# A nanobody interface on an anti-sigma factor antagonist

## The starting complex

The starting design is a 117-residue nanobody set against a largely helical face of an anti-sigma factor antagonist from Oscillospiraceae. All structures and outcomes here are computed, and none has been tested by experiment. Residues are numbered sequentially along each chain, not by an antibody scheme.

Target sequence: MEIEATSADRNLLLEMKGELDHHGARNALRELELSIDAALPKKLVLDLAGVTFMDSSGIALILRAQQRMQLLDGSLLVRNVPQQARRVLDAAGIGRLVTIR

Starting nanobody: QVQLQESGGGLVQPGGSLRLSCAASGSISSLDLMGWYRQAPGKQREPVAISVNEDFTNYAEPVKGRFTISRDNAQNKVYLQMNSLKPEDTAVYYCWLMKDRNGEQSWGQGTQVTVSS

All three binder loops meet the target helix running from Ser56 to Gln67. Leu33 of CDR1 rests on target Ile59 and Ala60, while Ile50, Val52, Phe56 and Asn58 of CDR2 cover the stretch from Ala60 to Gln67. CDR3 lies over the start of the helix, hydrogen bonding to target Ser56 and Ser57. Framework residues Tyr37, Glu46 and Pro47 meet a second patch, around target Ala92, Arg96 and Leu97.

Each mutant is built from, and compared with, the best design so far, called the working design. Mutations always refer to the binder.

## CDR3 and CDR1 at the start of the helix

The first mutant combines D100T and Q105Y in CDR3, and it ranks worse. Thr100 keeps the backbone hydrogen bond to target Ser56, but its side chain bonds to Ser56 where the aspartate bonded to Ser57. Tyr105 leans on target Ala91, which the glutamine only grazed. Neither mutation can be blamed separately.

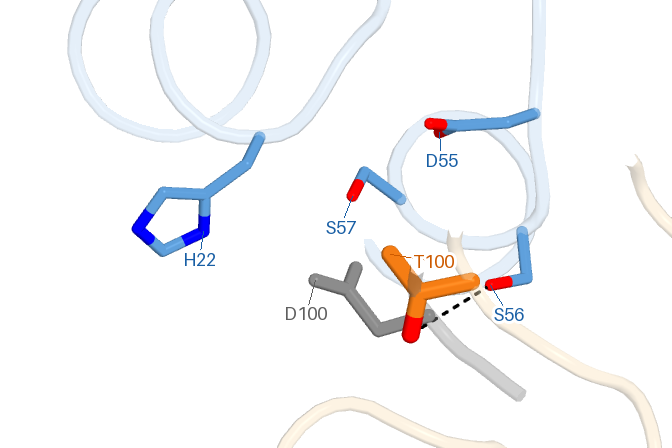
D100T beside target His22, Asp55, Ser56 and Ser57, with the old side chain gray, the new one orange and target residues blue. In every panel, a dashed line is a polar contact in that particular model; the discussion ignores those that don't recur across predictions.

With L33N in CDR1, the modelled interaction becomes far weaker. Leucine lies against target Ile59 and Ala60, whereas the asparagine mutant has no reliably predicted placement. A polar amide is probably a poor partner for these nonpolar side chains.

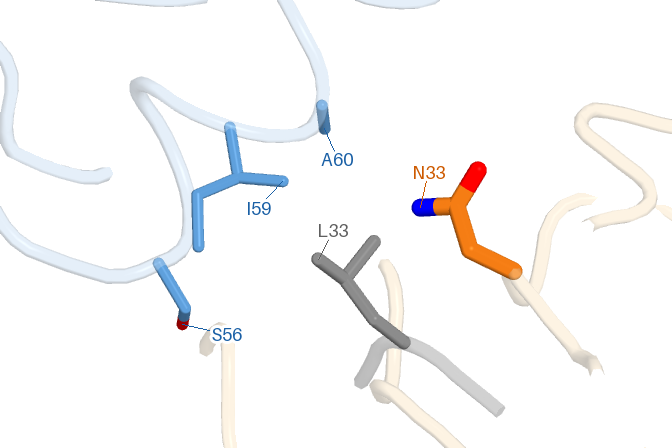
L33N with target Ser56, Ile59 and Ala60.

R101G, in CDR3, ranks better and becomes the working design. The arginine only brushed target Asp55, so its charge was apparently doing little. Gly101 hydrogen bonds through its backbone to target Ser56, suggesting that removing the long side chain lets the loop settle against the helix.

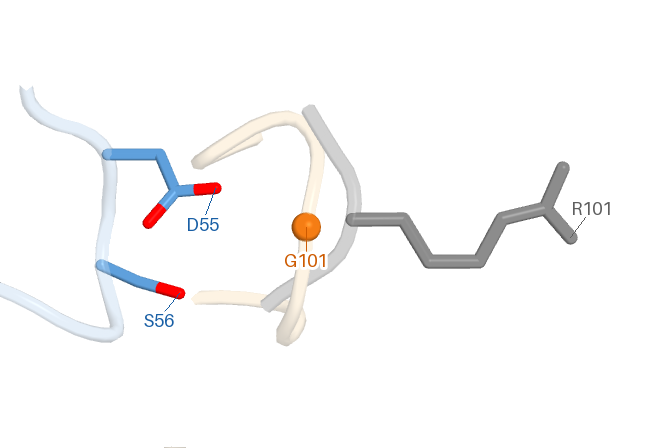
R101G with target Asp55 and Ser56.

## CDR2 and the CDR3 loop

Pairing F56W in CDR2 with D100L in CDR3 leaves the ranking about level, and the working design stays. Trp56 keeps target Arg64 but trades Gln67 for Leu29, and Leu100 gives up the hydrogen bond to target Ser57. Binder Val52 also loses target Arg64, and binder Thr57 its backbone bond to Gln67. The larger ring and the nonpolar replacement together bring no net benefit.

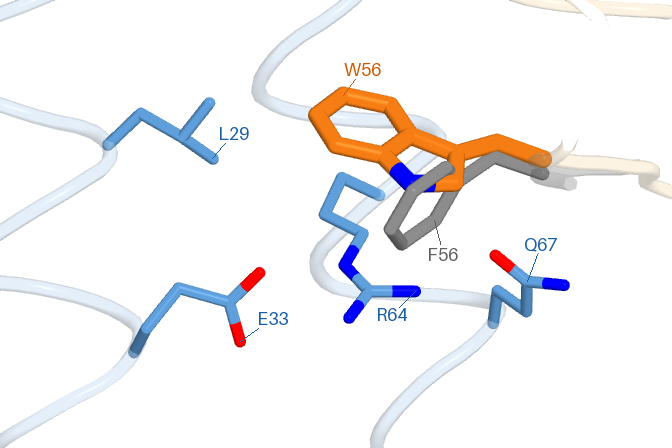
F56W with target Leu29, Glu33, Arg64 and Gln67.

The modelled interaction weakens with G101S. Ser101 lacks glycine's backbone bond to target Ser56 and only skims His22. Although binder Pro47 gains target Gly93, binder Val52 loses Ala60, Phe56 loses Arg64, and Gln105 no longer bonds to the Ala91 backbone. Even a modest polar side chain here seems able to shift the wider interface.

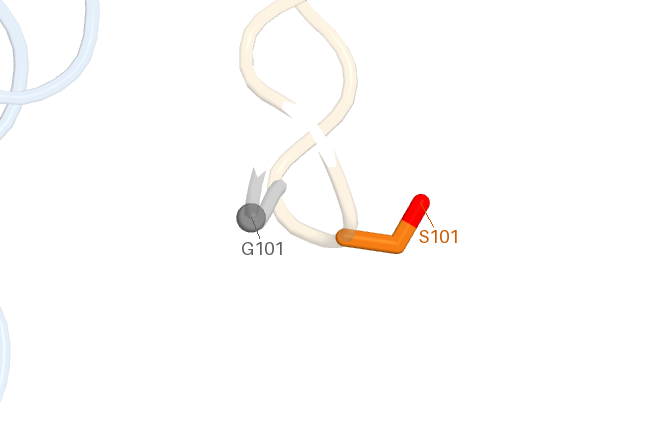
G101S, with the old binder laid onto the new pose and no target residue near enough to draw.

A mutant carrying both L33G and G101F ranks far worse. The binder adopts a different pose, in which Gly33 makes a backbone bond to target Ser56 in place of leucine's packing on Ile59 and Ala60. Phe101 loses the Ser56 bond and scarcely reaches target Phe53. Either the lost leucine or the added bulk could be responsible.

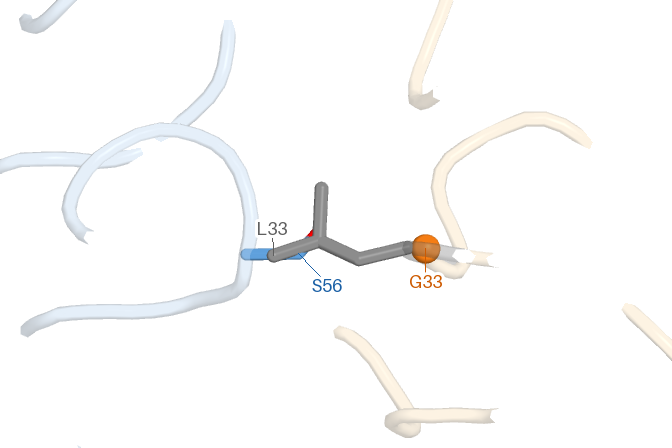
L33G near target Ser56, with the old binder laid onto the new pose.

D55S in CDR2, together with G101R, ranks worse. Binder position 55 only grazes target Gln67 with either side chain. The restored Arg101 finds no lasting partner, and the backbone bonds from binder positions 99 and 101 to target Ser56 both disappear. This agrees with the earlier gain from glycine, though D55S may contribute.

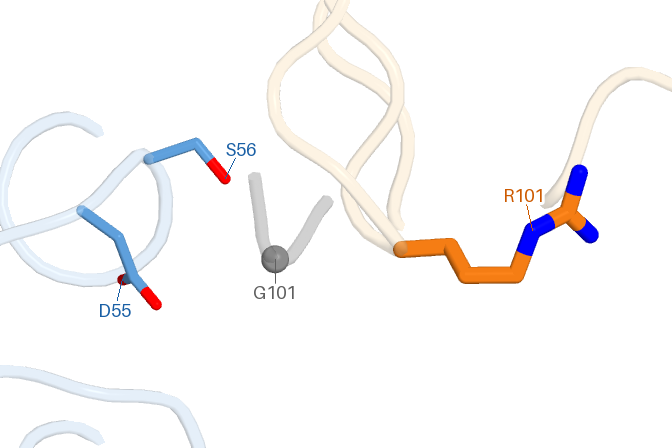
G101R with target Asp55 and Ser56.

F56V in CDR2 and N102S in CDR3 together make the modelled interaction far stronger, and both enter the working design. Val56 touches target Arg64 and Gln67 just as phenylalanine did, so those contacts need no aromatic ring. The backbone bond to Gln67 passes from binder Thr57 to binder Asp55, and binder Pro47 gains target Gly93. Position 102 has no stable contact before or after. Smaller side chains may let the binder seat better, but the contacts do not explain so large a gain or assign it to one mutation.

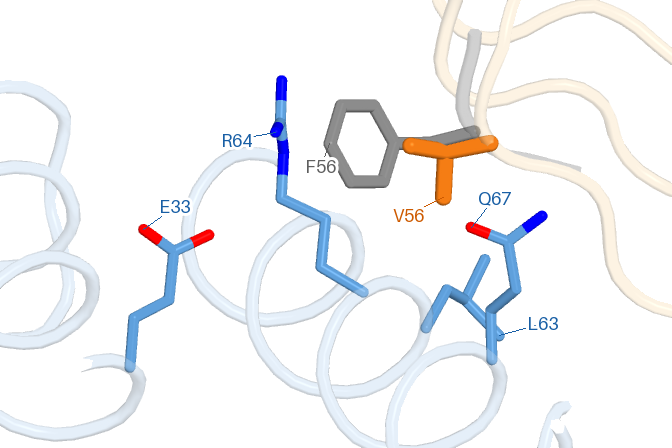
F56V with target Glu33, Leu63, Arg64 and Gln67.

D100E makes little difference to the ranking and is not kept. In the working design, Asp100 now only brushes target His22, Ser56 and Ser57. The longer glutamate reaches His22 with a hydrogen bond, while binder Pro47 loses target Gly93. An extra hydrogen bond need not bring a gain, perhaps because it must compete with water.

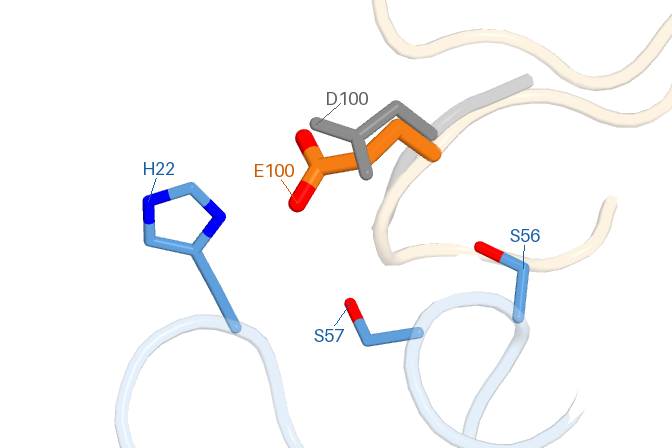
D100E with target His22, Ser56 and Ser57.

The double mutant V52H and Q105H ranks far worse. In CDR2, valine spans target Ala60, Leu63 and Arg64, but the larger, more polar histidine retains only Ala60. In CDR3, His105 rests on target Ala91 and Ala92 without glutamine's bond to the Ala91 backbone. Binder Leu33 gains target Ser56, and Pro47 loses Gly93. Both mutations remove plausible supports, and their effects cannot be separated.

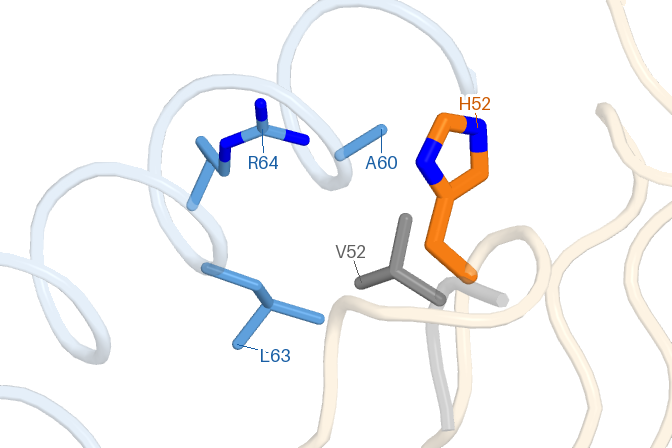
V52H with target Ala60, Leu63 and Arg64.

## The CDR3 rim and the nonpolar centre

G103T, in CDR3, strengthens the modelled interaction and is carried forward. Glycine hardly reached target Ser56, whereas threonine packs against target Phe53, Asp55 and Val88. Its branched side chain, part methyl and part hydroxyl, plausibly suits this mixed surface. Other binder residues gain too: Leu33 contacts target Ser56, Ser102 forms a backbone-to-backbone hydrogen bond with that serine, and Gln105 rests on target Ala92.

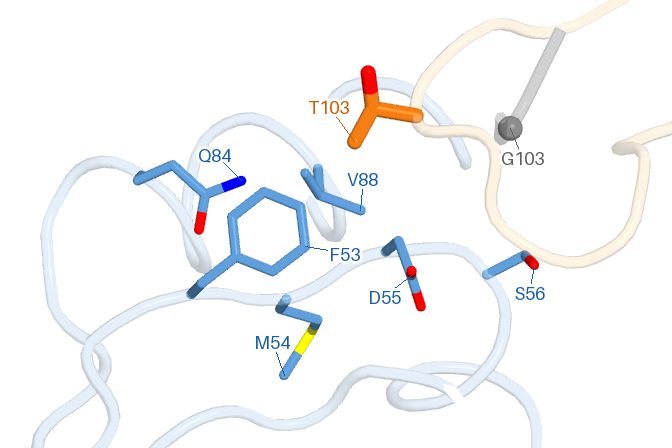
G103T with target Phe53, Met54, Asp55, Ser56, Gln84 and Val88.

The L33S mutant ranks far worse. Leucine covers target Ser56, Ile59 and Ala60, but the short, polar serine holds no persistent contact. The loss extends to CDR2, where Val52 leaves target Arg64 and binder Asp55 loses its bond to Gln67. Leu33 therefore appears to steady the neighbouring loop as well.

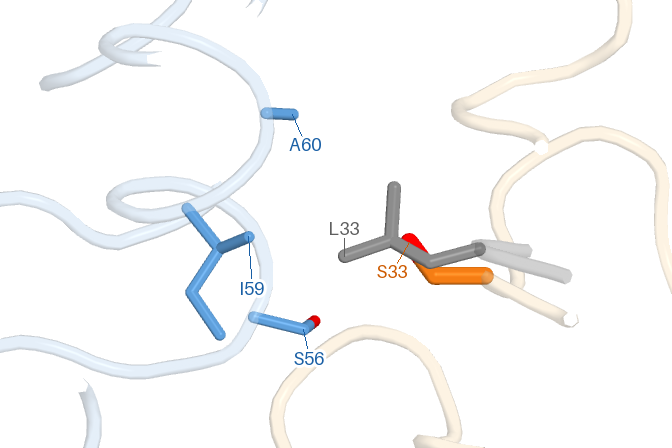
L33S with target Ser56, Ile59 and Ala60.

Combining I50M in CDR2 with S102V in CDR3 weakens the modelled interaction. Met50 keeps target Leu63 and Leu97 and adds Ile94, while Val102 preserves the backbone bond to target Ser56. Binder Asp100 gains hydrogen bonds to target His22 and Ser57, but Thr103 loses target Phe53. That loss, or methionine's greater flexibility, may outweigh the additions, although the contacts leave the cause uncertain.

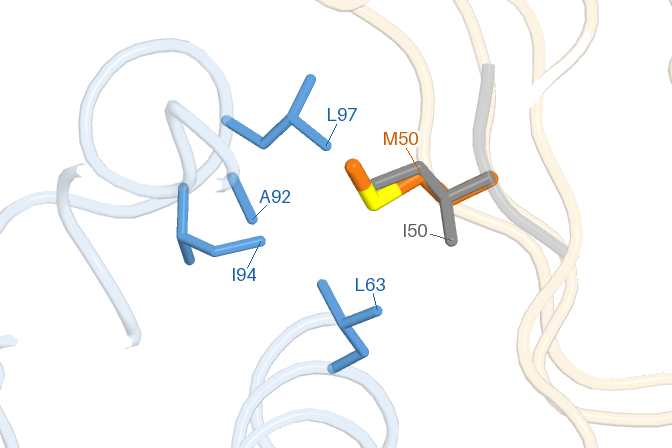
I50M with target Leu63, Ala92, Ile94 and Leu97.

S102A alone ranks about the same, so serine remains. Alanine makes the same backbone-to-backbone bond with target Ser56, which implies that the serine hydroxyl is dispensable.

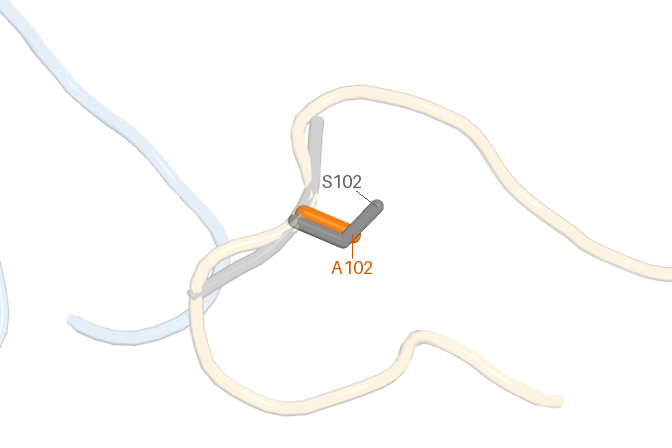
S102A, with no target residue near enough to draw.

L33G, this time by itself, gives a far weaker modelled interaction. Glycine only skims target Ser56 and leaves Ile59 and Ala60 without the leucine's cover. The surroundings rearrange: binder Leu31 meets target His22, Val52 moves from Leu63 to Ser56, and binder Asp55 bonds to Arg64, while Ile50 loses Leu97 and Pro47 loses Gly93. Since glycine adds no polar side chain, the loss of nonpolar bulk is the likeliest common explanation for the results at this position.

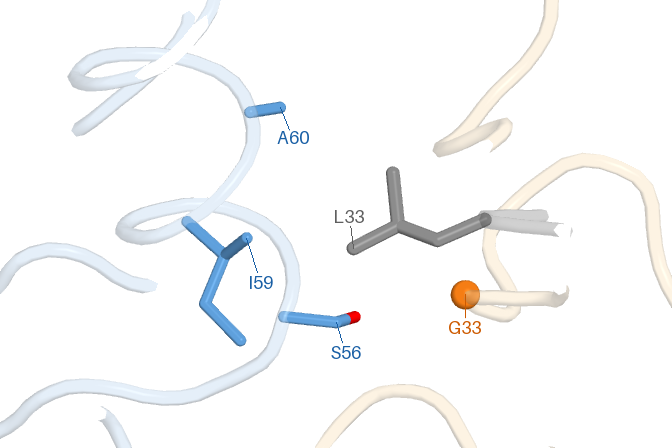
L33G with target Ser56, Ile59 and Ala60.

With D100N the ranking holds roughly steady, and the working design is unchanged. Asparagine hydrogen bonds to target Ser57, which the aspartate only brushed. Neither this bond nor the negative charge seems to matter much.

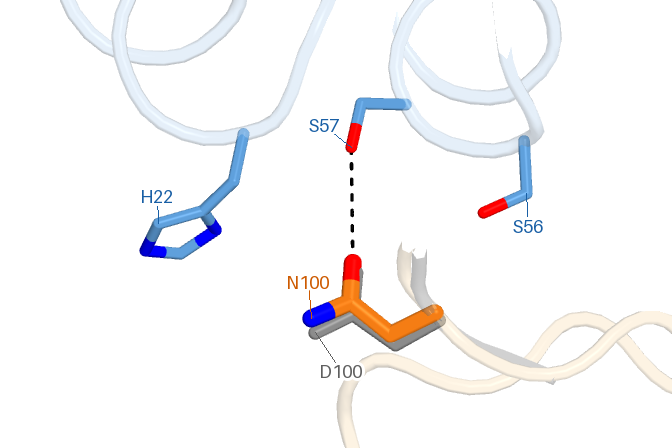
D100N with target His22, Ser56 and Ser57.

G101A also ranks about level and is not adopted. Alanine retains the backbone bond to target Ser56, though binder Thr103 loses target Phe53. The loop appears to accommodate a methyl group here, unlike the larger side chains tried.

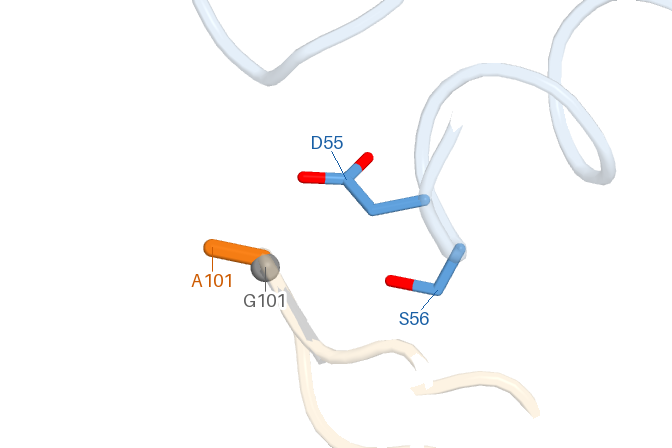
G101A with target Asp55 and Ser56.

## What the target asks of a binder

The best design overall carries F56V, R101G, N102S and G103T. It ranks far better than the start, and its interface is predicted with confidence.

Final nanobody: QVQLQESGGGLVQPGGSLRLSCAASGSISSLDLMGWYRQAPGKQREPVAISVNEDVTNYAEPVKGRFTISRDNAQNKVYLQMNSLKPEDTAVYYCWLMKDGSTEQSWGQGTQVTVSS

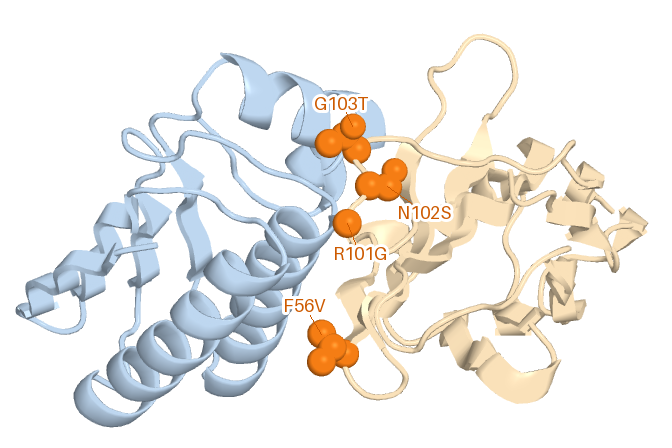
The whole final complex, with the target pale blue, the binder pale orange and side chains that differ from the start as orange spheres.

Above all, the predictions favor nonpolar cover of the target helix. Binder position 33 needs a side chain like leucine over target Ile59 and Ala60, since asparagine, serine and glycine each rank far worse. Compact aliphatic residues at binder positions 50, 52 and 56 continue that cover across target Leu63, Arg64 and Gln67, with Ile50 also reaching Leu97. The evidence for these three is less direct, because each was changed only alongside another position.

Around target Ser56, the predictions favor a CDR3 that hydrogen bonds through its backbone at positions 99, 101 and 102. This goes with glycine or alanine at 101 and serine or alanine at 102, followed by threonine at 103 to pack on target Phe53, Asp55 and Val88. Binder position 100 accepts aspartate, glutamate or asparagine about equally.

On the second patch, binder Tyr37 and Gln105 bond to the backbones of target Ala92 and Ala91, respectively. Binder Glu46 forms a salt bridge with target Arg96, and Pro47 lies on Gly93, Arg96 and Leu97. These contacts are reasonable to preserve, though the framework was never varied and both replacements of Gln105 came in double mutants.

The predictions disfavor shrinking Leu33 or making it polar, placing anything larger than alanine at binder position 101, and giving up established packing for new peripheral contacts.